A minibinder for a Deinococcus spore coat protein U/FanG domain

The surface covered by this binder ran across several strands of its target and the loops beside them, with aromatic and aliphatic side chains in one part and an acidic stretch in another. The target was a spore coat protein U/FanG domain-containing protein from Deinococcus, and the binder was 65 residues long. None of the designs was made or assayed, so all structures and binding effects here are predictions.

The target sequence was: MRRTLFLSLLAPTLLGSALAASPAVTSVTVNATVDDICEITSPTSIDFTYQAANPDAAQGTALVQLRCNQDTVPFLGYWDNTQWKADGSLDLKNGNNLLNIVLATDEDATPTTGAAGTGSHYTYGVRATAKPGQWAASNGAYTAVVDYYIGW

The starting binder was: QHPVPPYTMIGEVEGDNWTAFIFKNVERFVVRVMRRTDGHTEITAEVFPLTPEGEAEAREYARNQ

The two are predicted to dock like this:
Amino acid sequence: MRRTLFLSLLAPTLLGSALAASPAVTSVTVNATVDDICEITSPTSIDFTYQAANPDAAQGTALVQLRCNQDTVPFLGYWDNTQWKADGSLDLKNGNNLLNIVLATDEDATPTTGAAGTGSHYTYGVRATAKPGQWAASNGAYTAVVDYYIGW
Amino acid sequence: QHPVPPYTMIGEVEGDNWTAFIFKNVERFVVRVMRRTDGHTEITAEVFPLTPEGEAEAREYARNQ
């Protein structure tokens, strides 16, 4: 009888002692959420010259450069709608003088190579075209600023 | 790739795991759909003619993703 009672007491005591060992340990779970983000990494202008006597259209191009966190893909560039003429063209301005252009852009981002660990890199090409024969455009500098949006 | 005339956004439809964006230029409507599944993002596009019927089709397509 005494030996059987000691075995019963030892079973609960052994279990309790195993659970109370020093040091005590616990786990802490840490959770984070990483959001998709892109940023434009270059200032962009399109620069070209125009001569009304040239039978060929004048053109200029630029690249909009973009960096996103890894594997984020931009889906489309689009423009504000405040400056487009009804035919979809745009007037560059020099005071009251106008030079008419048509813009075109890449529909999809072009992947580019960045340094390792710097995320995903892309470009959008933008082209301006000025049609021949605009003799009403006086000499000087013509400018427009149009907002371009890139979504992800 | 082929350069396109400037798009402007004319609509946006948001769903559970997707967003549809409706764009217009002087040639067409385009609906781009962004889907997020299993940590992956997929982007698709559907083109519609520049007519009142094409606009209605684009808007209906965007709503039913």

In the starting model, the binder's opening loop lay along the acidic stretch, target D106 to D108. Binder V4 and Y7 formed backbone hydrogen bonds with target T105 and W79, respectively. The binder's strands covered the hydrophobic patch of target F75, L76 and Y78, using M9, F21, F23, R32 and I43. Each mutant was built from the best design so far, the incumbent, and compared with it.

The first mutant, Q1->V with V30->I and R32->N, was strongly disfavored by the calculation. On the binder's third strand, R32 had hydrogen-bonded to the backbone of target F75 and formed salt bridges with E107 and D108, while binder V30 only grazed the target. Binder Q1 had hydrogen-bonded to target D108 and T110. The mutant could not be placed reliably. Asparagine is short and uncharged and valine has no polar group, so lost polar contacts were a plausible cause.

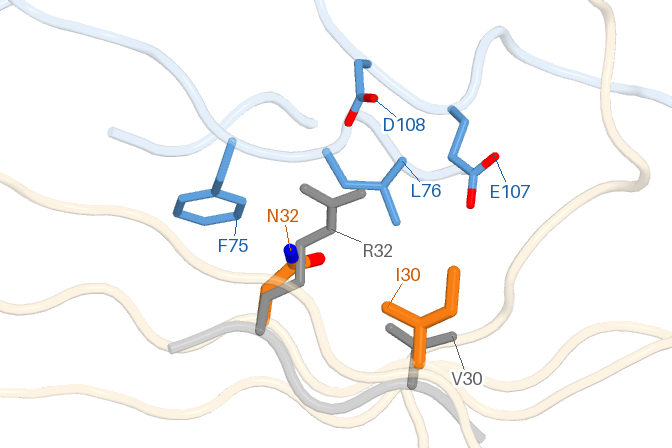
R32->N and V30->I are shown by target F75, L76, E107 and D108, with old side chains gray, new ones orange and target residues blue. Here and below, any dashes link polar atoms that lie close in one sampled model; a bond that most other predictions lack is treated as absent in the text.

V4->L with Y7->F was expected to hurt badly, and gave no dependable bound model. Binder V4 had rested against target E107, and Y7, on the first strand, had hydrogen-bonded to that glutamate and touched target L76. Phenylalanine lacks the tyrosine hydroxyl and leucine needs more room than valine, but the two effects could not be separated.

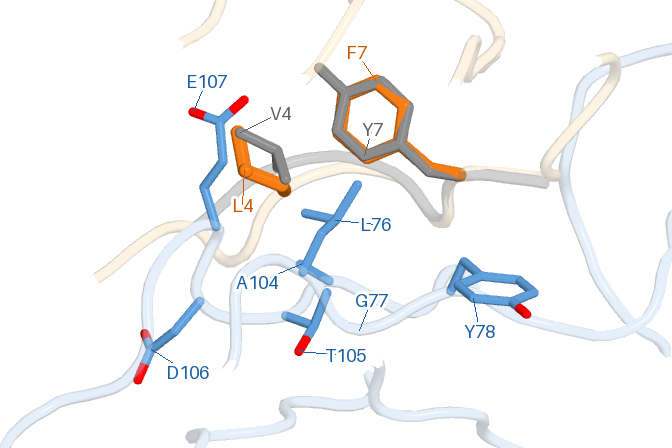
V4->L and Y7->F are overlaid on the incumbent's pose near target L76, T105 and E107.

The calculation also strongly disfavored W18->Y with R32->V. Binder W18, on the second strand, had no lasting contact with the target, which pointed suspicion at position 32. No trustworthy complex emerged, but valine could supply neither arginine's salt bridges nor its side-chain hydrogen bond to target F75, and nothing in this mutant replaced them.

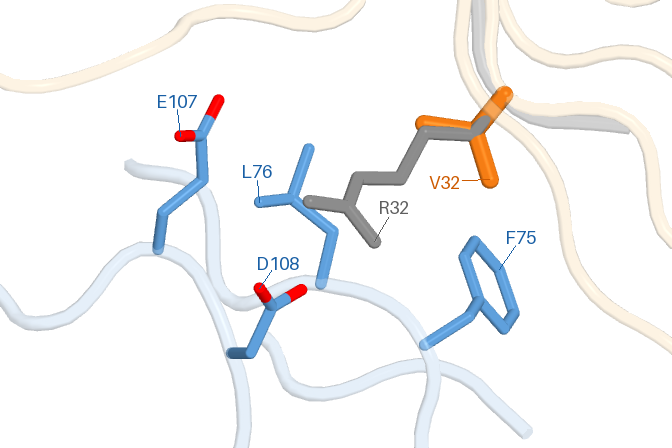
R32->V is overlaid on the incumbent's pose beside target F75, L76, E107 and D108.

Pairing V30->L with R32->V was expected to hurt greatly. Binder V30 had been at the fringe of target E107, whereas R32 had paired with that acid and its neighbor D108. The binding arrangement was again unresolved, and removal of a positive charge near those acids was the likely common thread.

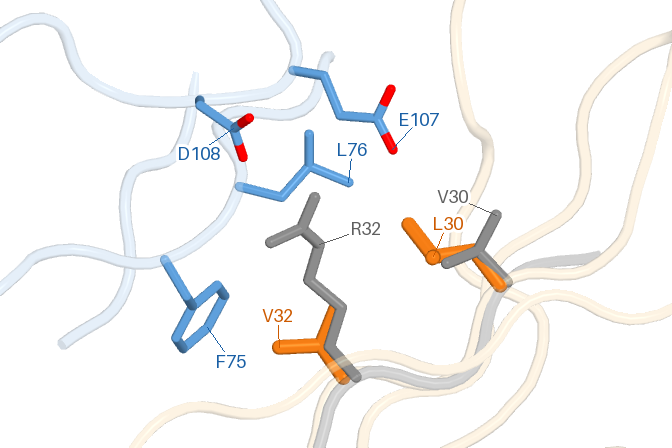
R32->V and V30->L appear with target F75, L76, E107 and D108.

Q1->E with F23->W was heavily disfavored. Binder Q1 had lain against target D106 and D108, where a glutamate might be repelled. F23, on the binder's second strand, had fitted against target F75, L76 and Y78, where the larger indole might not fit. Without a reliable model of the mutant complex, both explanations remained inferences.

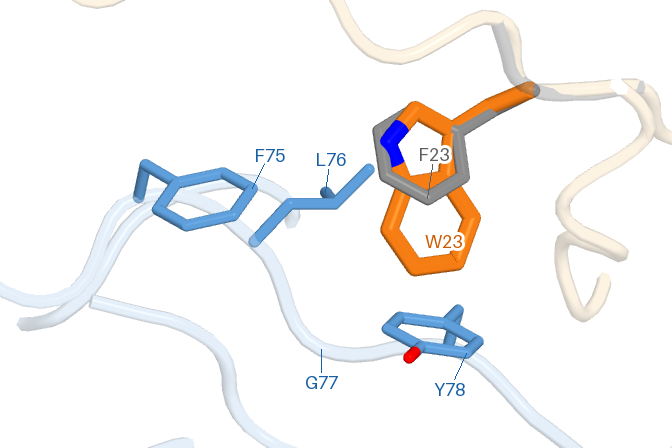
F23->W is superimposed on the incumbent's pose against target F75, L76 and Y78.

The combination of Y7->V, R32->K and I43->V was expected to hurt severely, and its placement was uncertain. Each change shortened a binder side chain on the hydrophobic patch: Y7 had touched target L76, I43 on the fourth strand had touched target F75, and R32 had touched both. Lysine preserved the positive charge, so charge alone was evidently not enough in this combination.

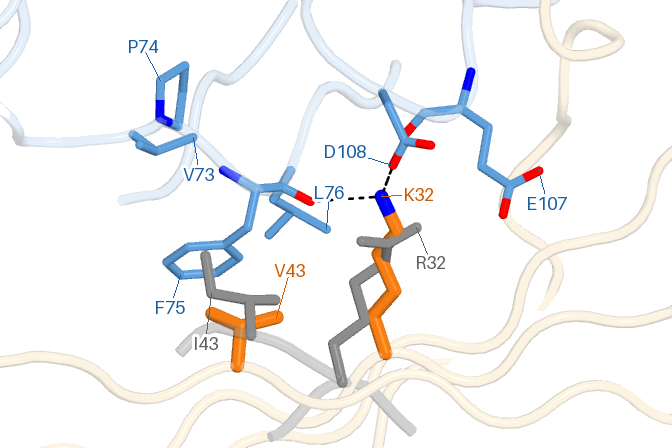
R32->K and I43->V are drawn with target F75, L76, E107 and D108.

Q1->N, M9->Y and R36->A together were strongly disfavored. Binder Q1 had held the target's acidic loop, M9 on the first strand had leaned on target Y78, and R36 on the third had just reached target D36 and W152. With no convincing complex to inspect, the shorter amide, the bulkier ring and the lost charge all remained possible causes.

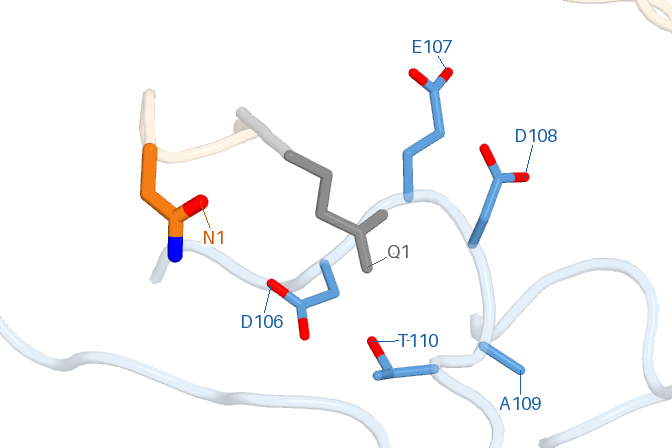
Q1->N is overlaid on the incumbent's pose along target D106 to T110.

V26->H with R36->L was expected to hurt a great deal, and yielded no credible docked structure. Binder V26, in a loop, had only brushed target D87 and G88, and binder R36 was similarly peripheral. These faint contacts did not explain so large a loss.

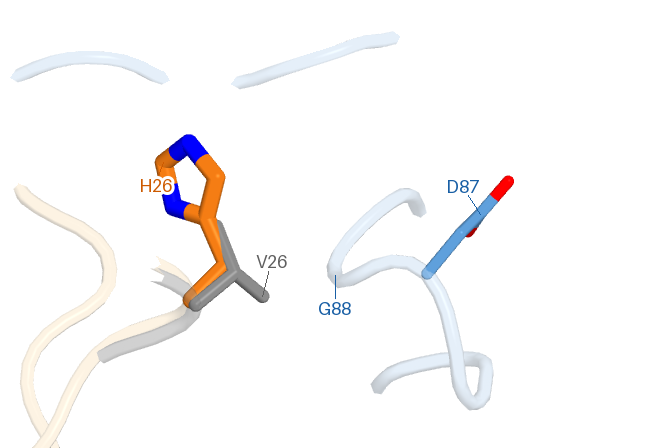
V26->H is superimposed on the incumbent's pose next to target D87 and G88.

The calculation strongly disfavored Q1->K with M9->I and I43->F. The original side chains had met the target's acidic loop, Y78 and F75, respectively, and the new ones could not be located with confidence. Lysine would seem to suit the acids, but it might have lost glutamine's hydrogen bonds, while branching at binder position 9 or a ring at 43 might have crowded the target's aromatics.

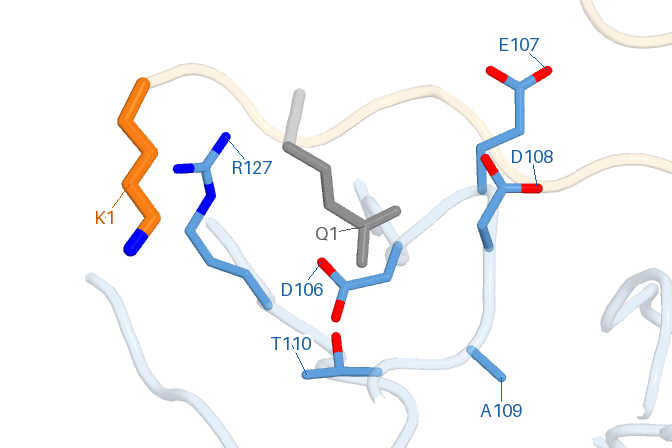
Q1->K is overlaid on the incumbent's pose near target D106, D108, T110 and R127.

P3->F with M34->K was favored by the calculation, and this mutant became the incumbent. In the binder's opening loop, proline had touched only target A104. Phenylalanine also reached target T105 and D106, along with G125 and R127 on another strand. On the binder's third strand, M34 had hardly met target W152, whereas lysine lay against F75 and W152 and hydrogen-bonded to the W152 backbone. Binder H2 also gained a backbone hydrogen bond with target E107. The broader packing or the added bonds could have supplied the gain.

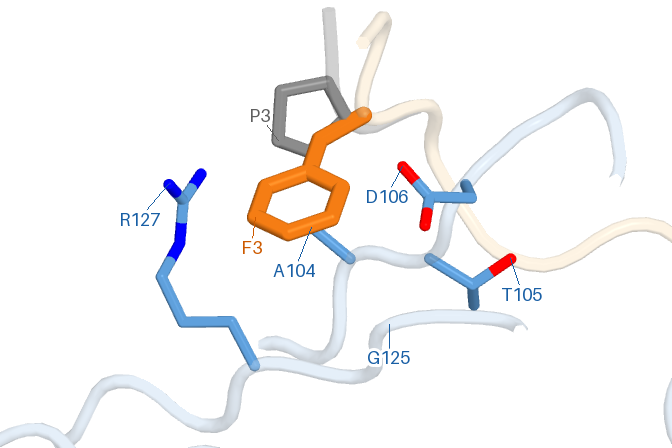
P3->F is shown with target A104, T105, D106, G125 and R127.

F3->M, R32->V and A45->K were together expected to help, and all three were carried forward. Methionine kept the ring's contacts and added target V126. Binder V32 rested on target F75 but gave up arginine's hydrogen bond to the F75 backbone and its salt bridge with D108. On the binder's fourth strand, where alanine had made no steady contact, K45 took over both interactions. Binder H2 gained packing with target E107 and binder Y7 with target L76 and Y78, while binder F21 lost touch with L76. The handover to lysine probably explained why valine at 32 was now tolerated, although no mutant isolated it.

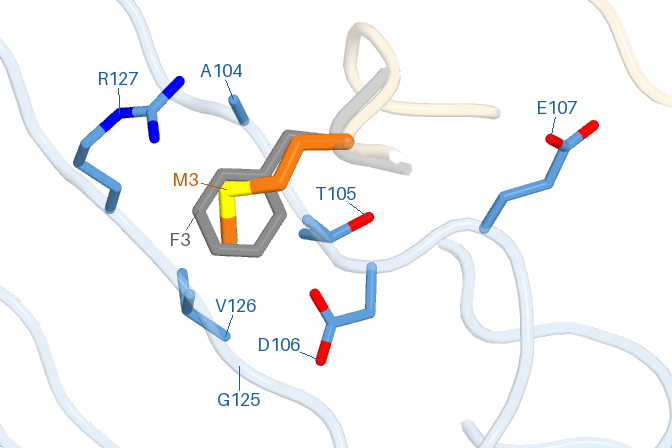
F3->M is shown against target A104 to E107 and G125 to R127.

M3->Q with T8->L was expected to make little difference, so the incumbent stayed. Glutamine lost methionine's contacts with target G125, V126 and R127 but hydrogen-bonded to D106. On the binder's first strand, leucine kept threonine's contact with target N81 and added W79 and W84. Losses and gains may have offset each other.

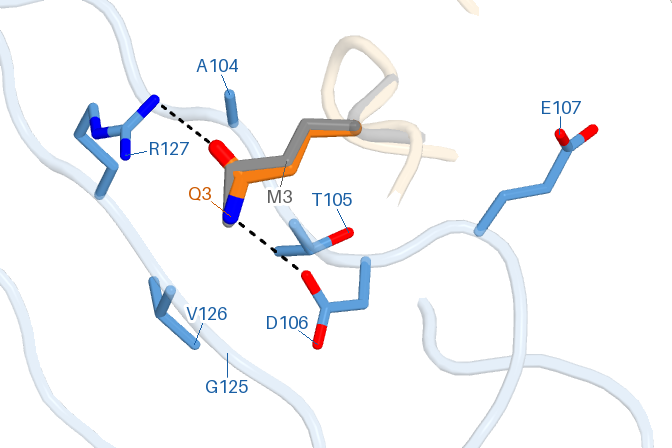
M3->Q appears among target A104 to E107 and G125 to R127.

The calculation was essentially indifferent to Q1->N with M9->T, and neither was kept. Asparagine still lay against target D106 and added a hydrogen bond to T110. Threonine left target Y78 and only skimmed N81, and binder Y7 lost its Y78 contact too. This tolerance suggested that Q1->N had not been the main problem in its earlier combination with M9->Y and R36->A, though the background had since changed.

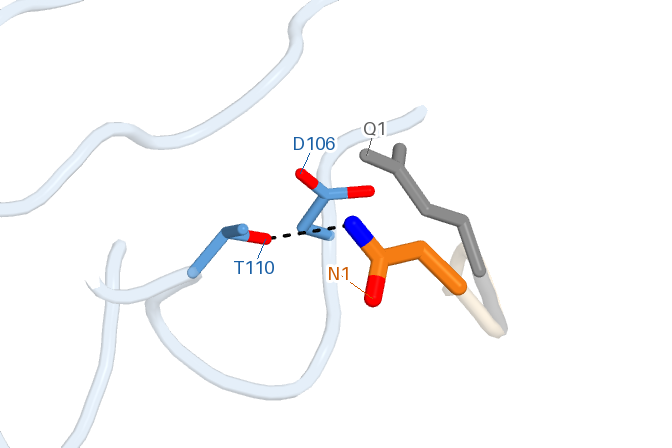
Q1->N is drawn beside target D106 and T110.

P6->M with T8->V and V47->N was disfavored and set aside. In the binder's opening loop, methionine kept proline's contacts with target W79, W84 and L103 and added a backbone hydrogen bond to L103. Binder V8 touched target W84 as well as N81, while position 47, on the fourth strand, had no stable contact before or after. Apart from binder H2 losing its packing against target E107, the contacts offered little explanation. Proline's rigidity may have helped hold the loop in shape.

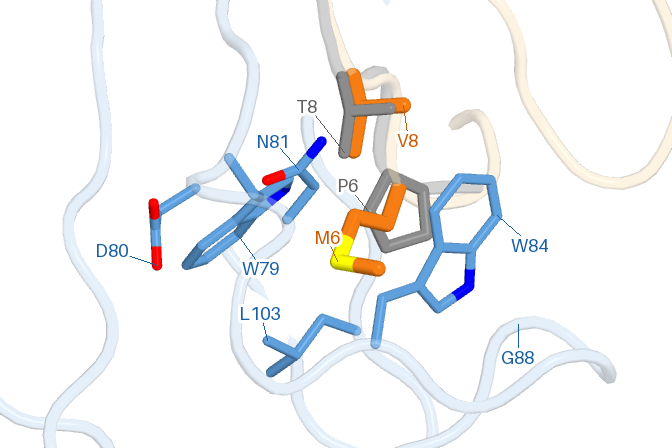
P6->M and T8->V are shown with target W79, N81, W84 and L103.

T8->V with V30->L was expected to help, and both changes entered the incumbent. Valine touched target N81, as the similarly shaped threonine had. Binder V30 had made no persistent contact, but the longer leucine reached target L76, plausibly extending the hydrophobic cover, although binder Y7 slipped off target Y78. Neither change could be credited alone. Both had appeared in disfavored mutants, which suggested that their companions or the background had caused those losses.

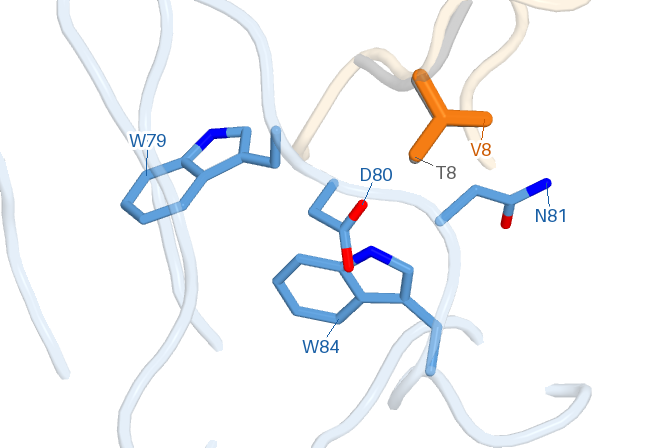
T8->V appears near target W79, D80, N81 and W84.

M9->L with V47->N came out about neutral in the calculation and was not adopted. Leucine lay against target Y78 just as methionine had, apparently an even exchange of hydrophobic side chains. Binder position 47 again stayed out of the interface, making P6->M the likelier cause of the earlier loss that included V47->N.

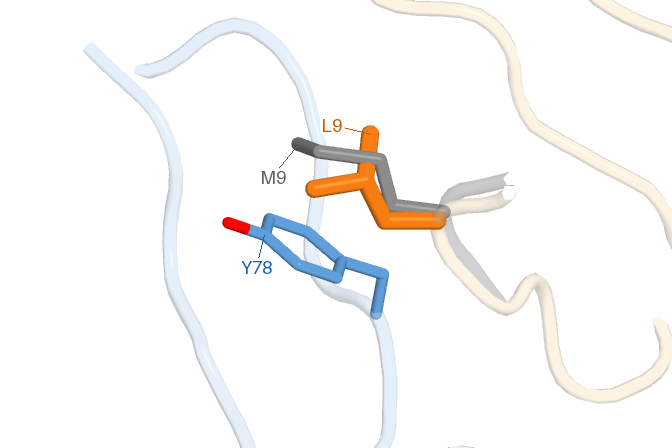
M9->L is shown against target Y78.

V4->T with M9->L was expected neither to help nor to hurt, leaving the incumbent in place. Binder L9 again covered target Y78. Threonine shifted the packing of binder position 4 from target E107 to T105 but preserved the backbone hydrogen bond with T105. A small, beta-branched residue seemed sufficient there, whether polar or not.

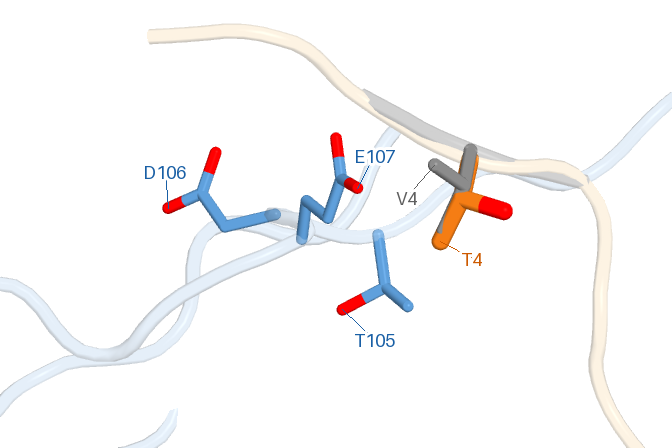
V4->T is drawn with target T105, D106 and E107.

The calculation disfavored M3->E with L30->W. Glutamate formed a salt bridge with target R127, but it also brought a negative charge close to D106 and lost methionine's contacts with G125 and V126. Tryptophan kept leucine's contact with target L76 and extended to E107. Repulsion and reduced packing at binder position 3 could have been responsible, as could excess bulk at 30.

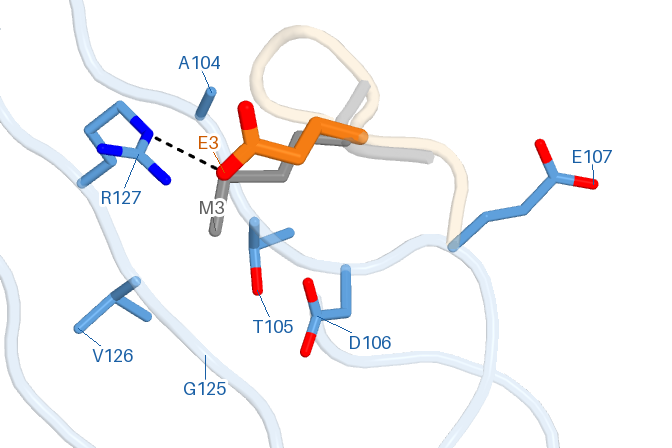
M3->E is shown among target A104 to E107 and G125 to R127.

The best design overall was therefore the incumbent formed by T8->V and V30->L. Relative to the start it carried P3->M, T8->V, V30->L, R32->V, M34->K and A45->K. The calculation favored it over the start by a wide margin and modelled its interface with confidence.

Its sequence was: QHMVPPYVMIGEVEGDNWTAFIFKNVERFLVVVKRRTDGHTEITKEVFPLTPEGEAEAREYARNQ

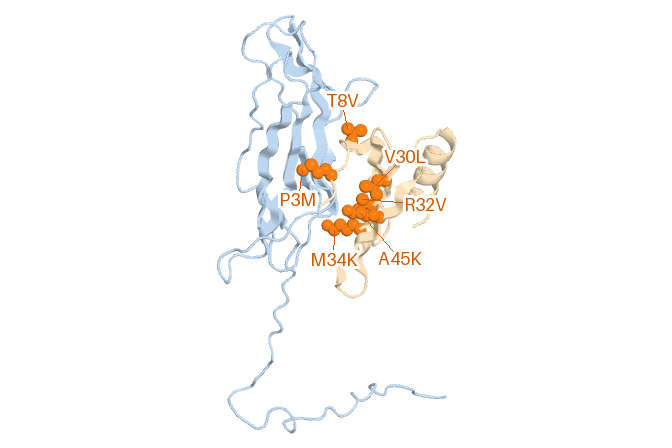
The whole final complex is shown with the target pale blue, the binder pale orange and the side chains that differ from the start as orange spheres.

Taken together, the predictions favored a binder that paired its backbone with the target and covered the hydrophobic patch. Binder H2, V4 and Y7 supplied backbone bonds to target E107, T105 and W79. Binder Y7, F21 and F23, with the aliphatic L30, V32 and I43, covered target F75, L76 and Y78. Position 3 of the binder did well with a long or bulky uncharged side chain, with methionine in the best design. Valine or threonine suited position 4, proline 6 and valine 8, while position 9 accepted methionine, leucine or threonine.

The predictions also favored a positive side chain reaching both the backbone of target F75 and the carboxylate of D108, supplied by binder R32 or K45, and the best design added K34 against target W152. They argued against removing the charge near D108 without a replacement. More tentatively, because the changes came in groups, they argued against acids at binder positions 1 and 3, loss of P6 or Y7, and larger aromatic side chains at 9, 23, 30 and 43.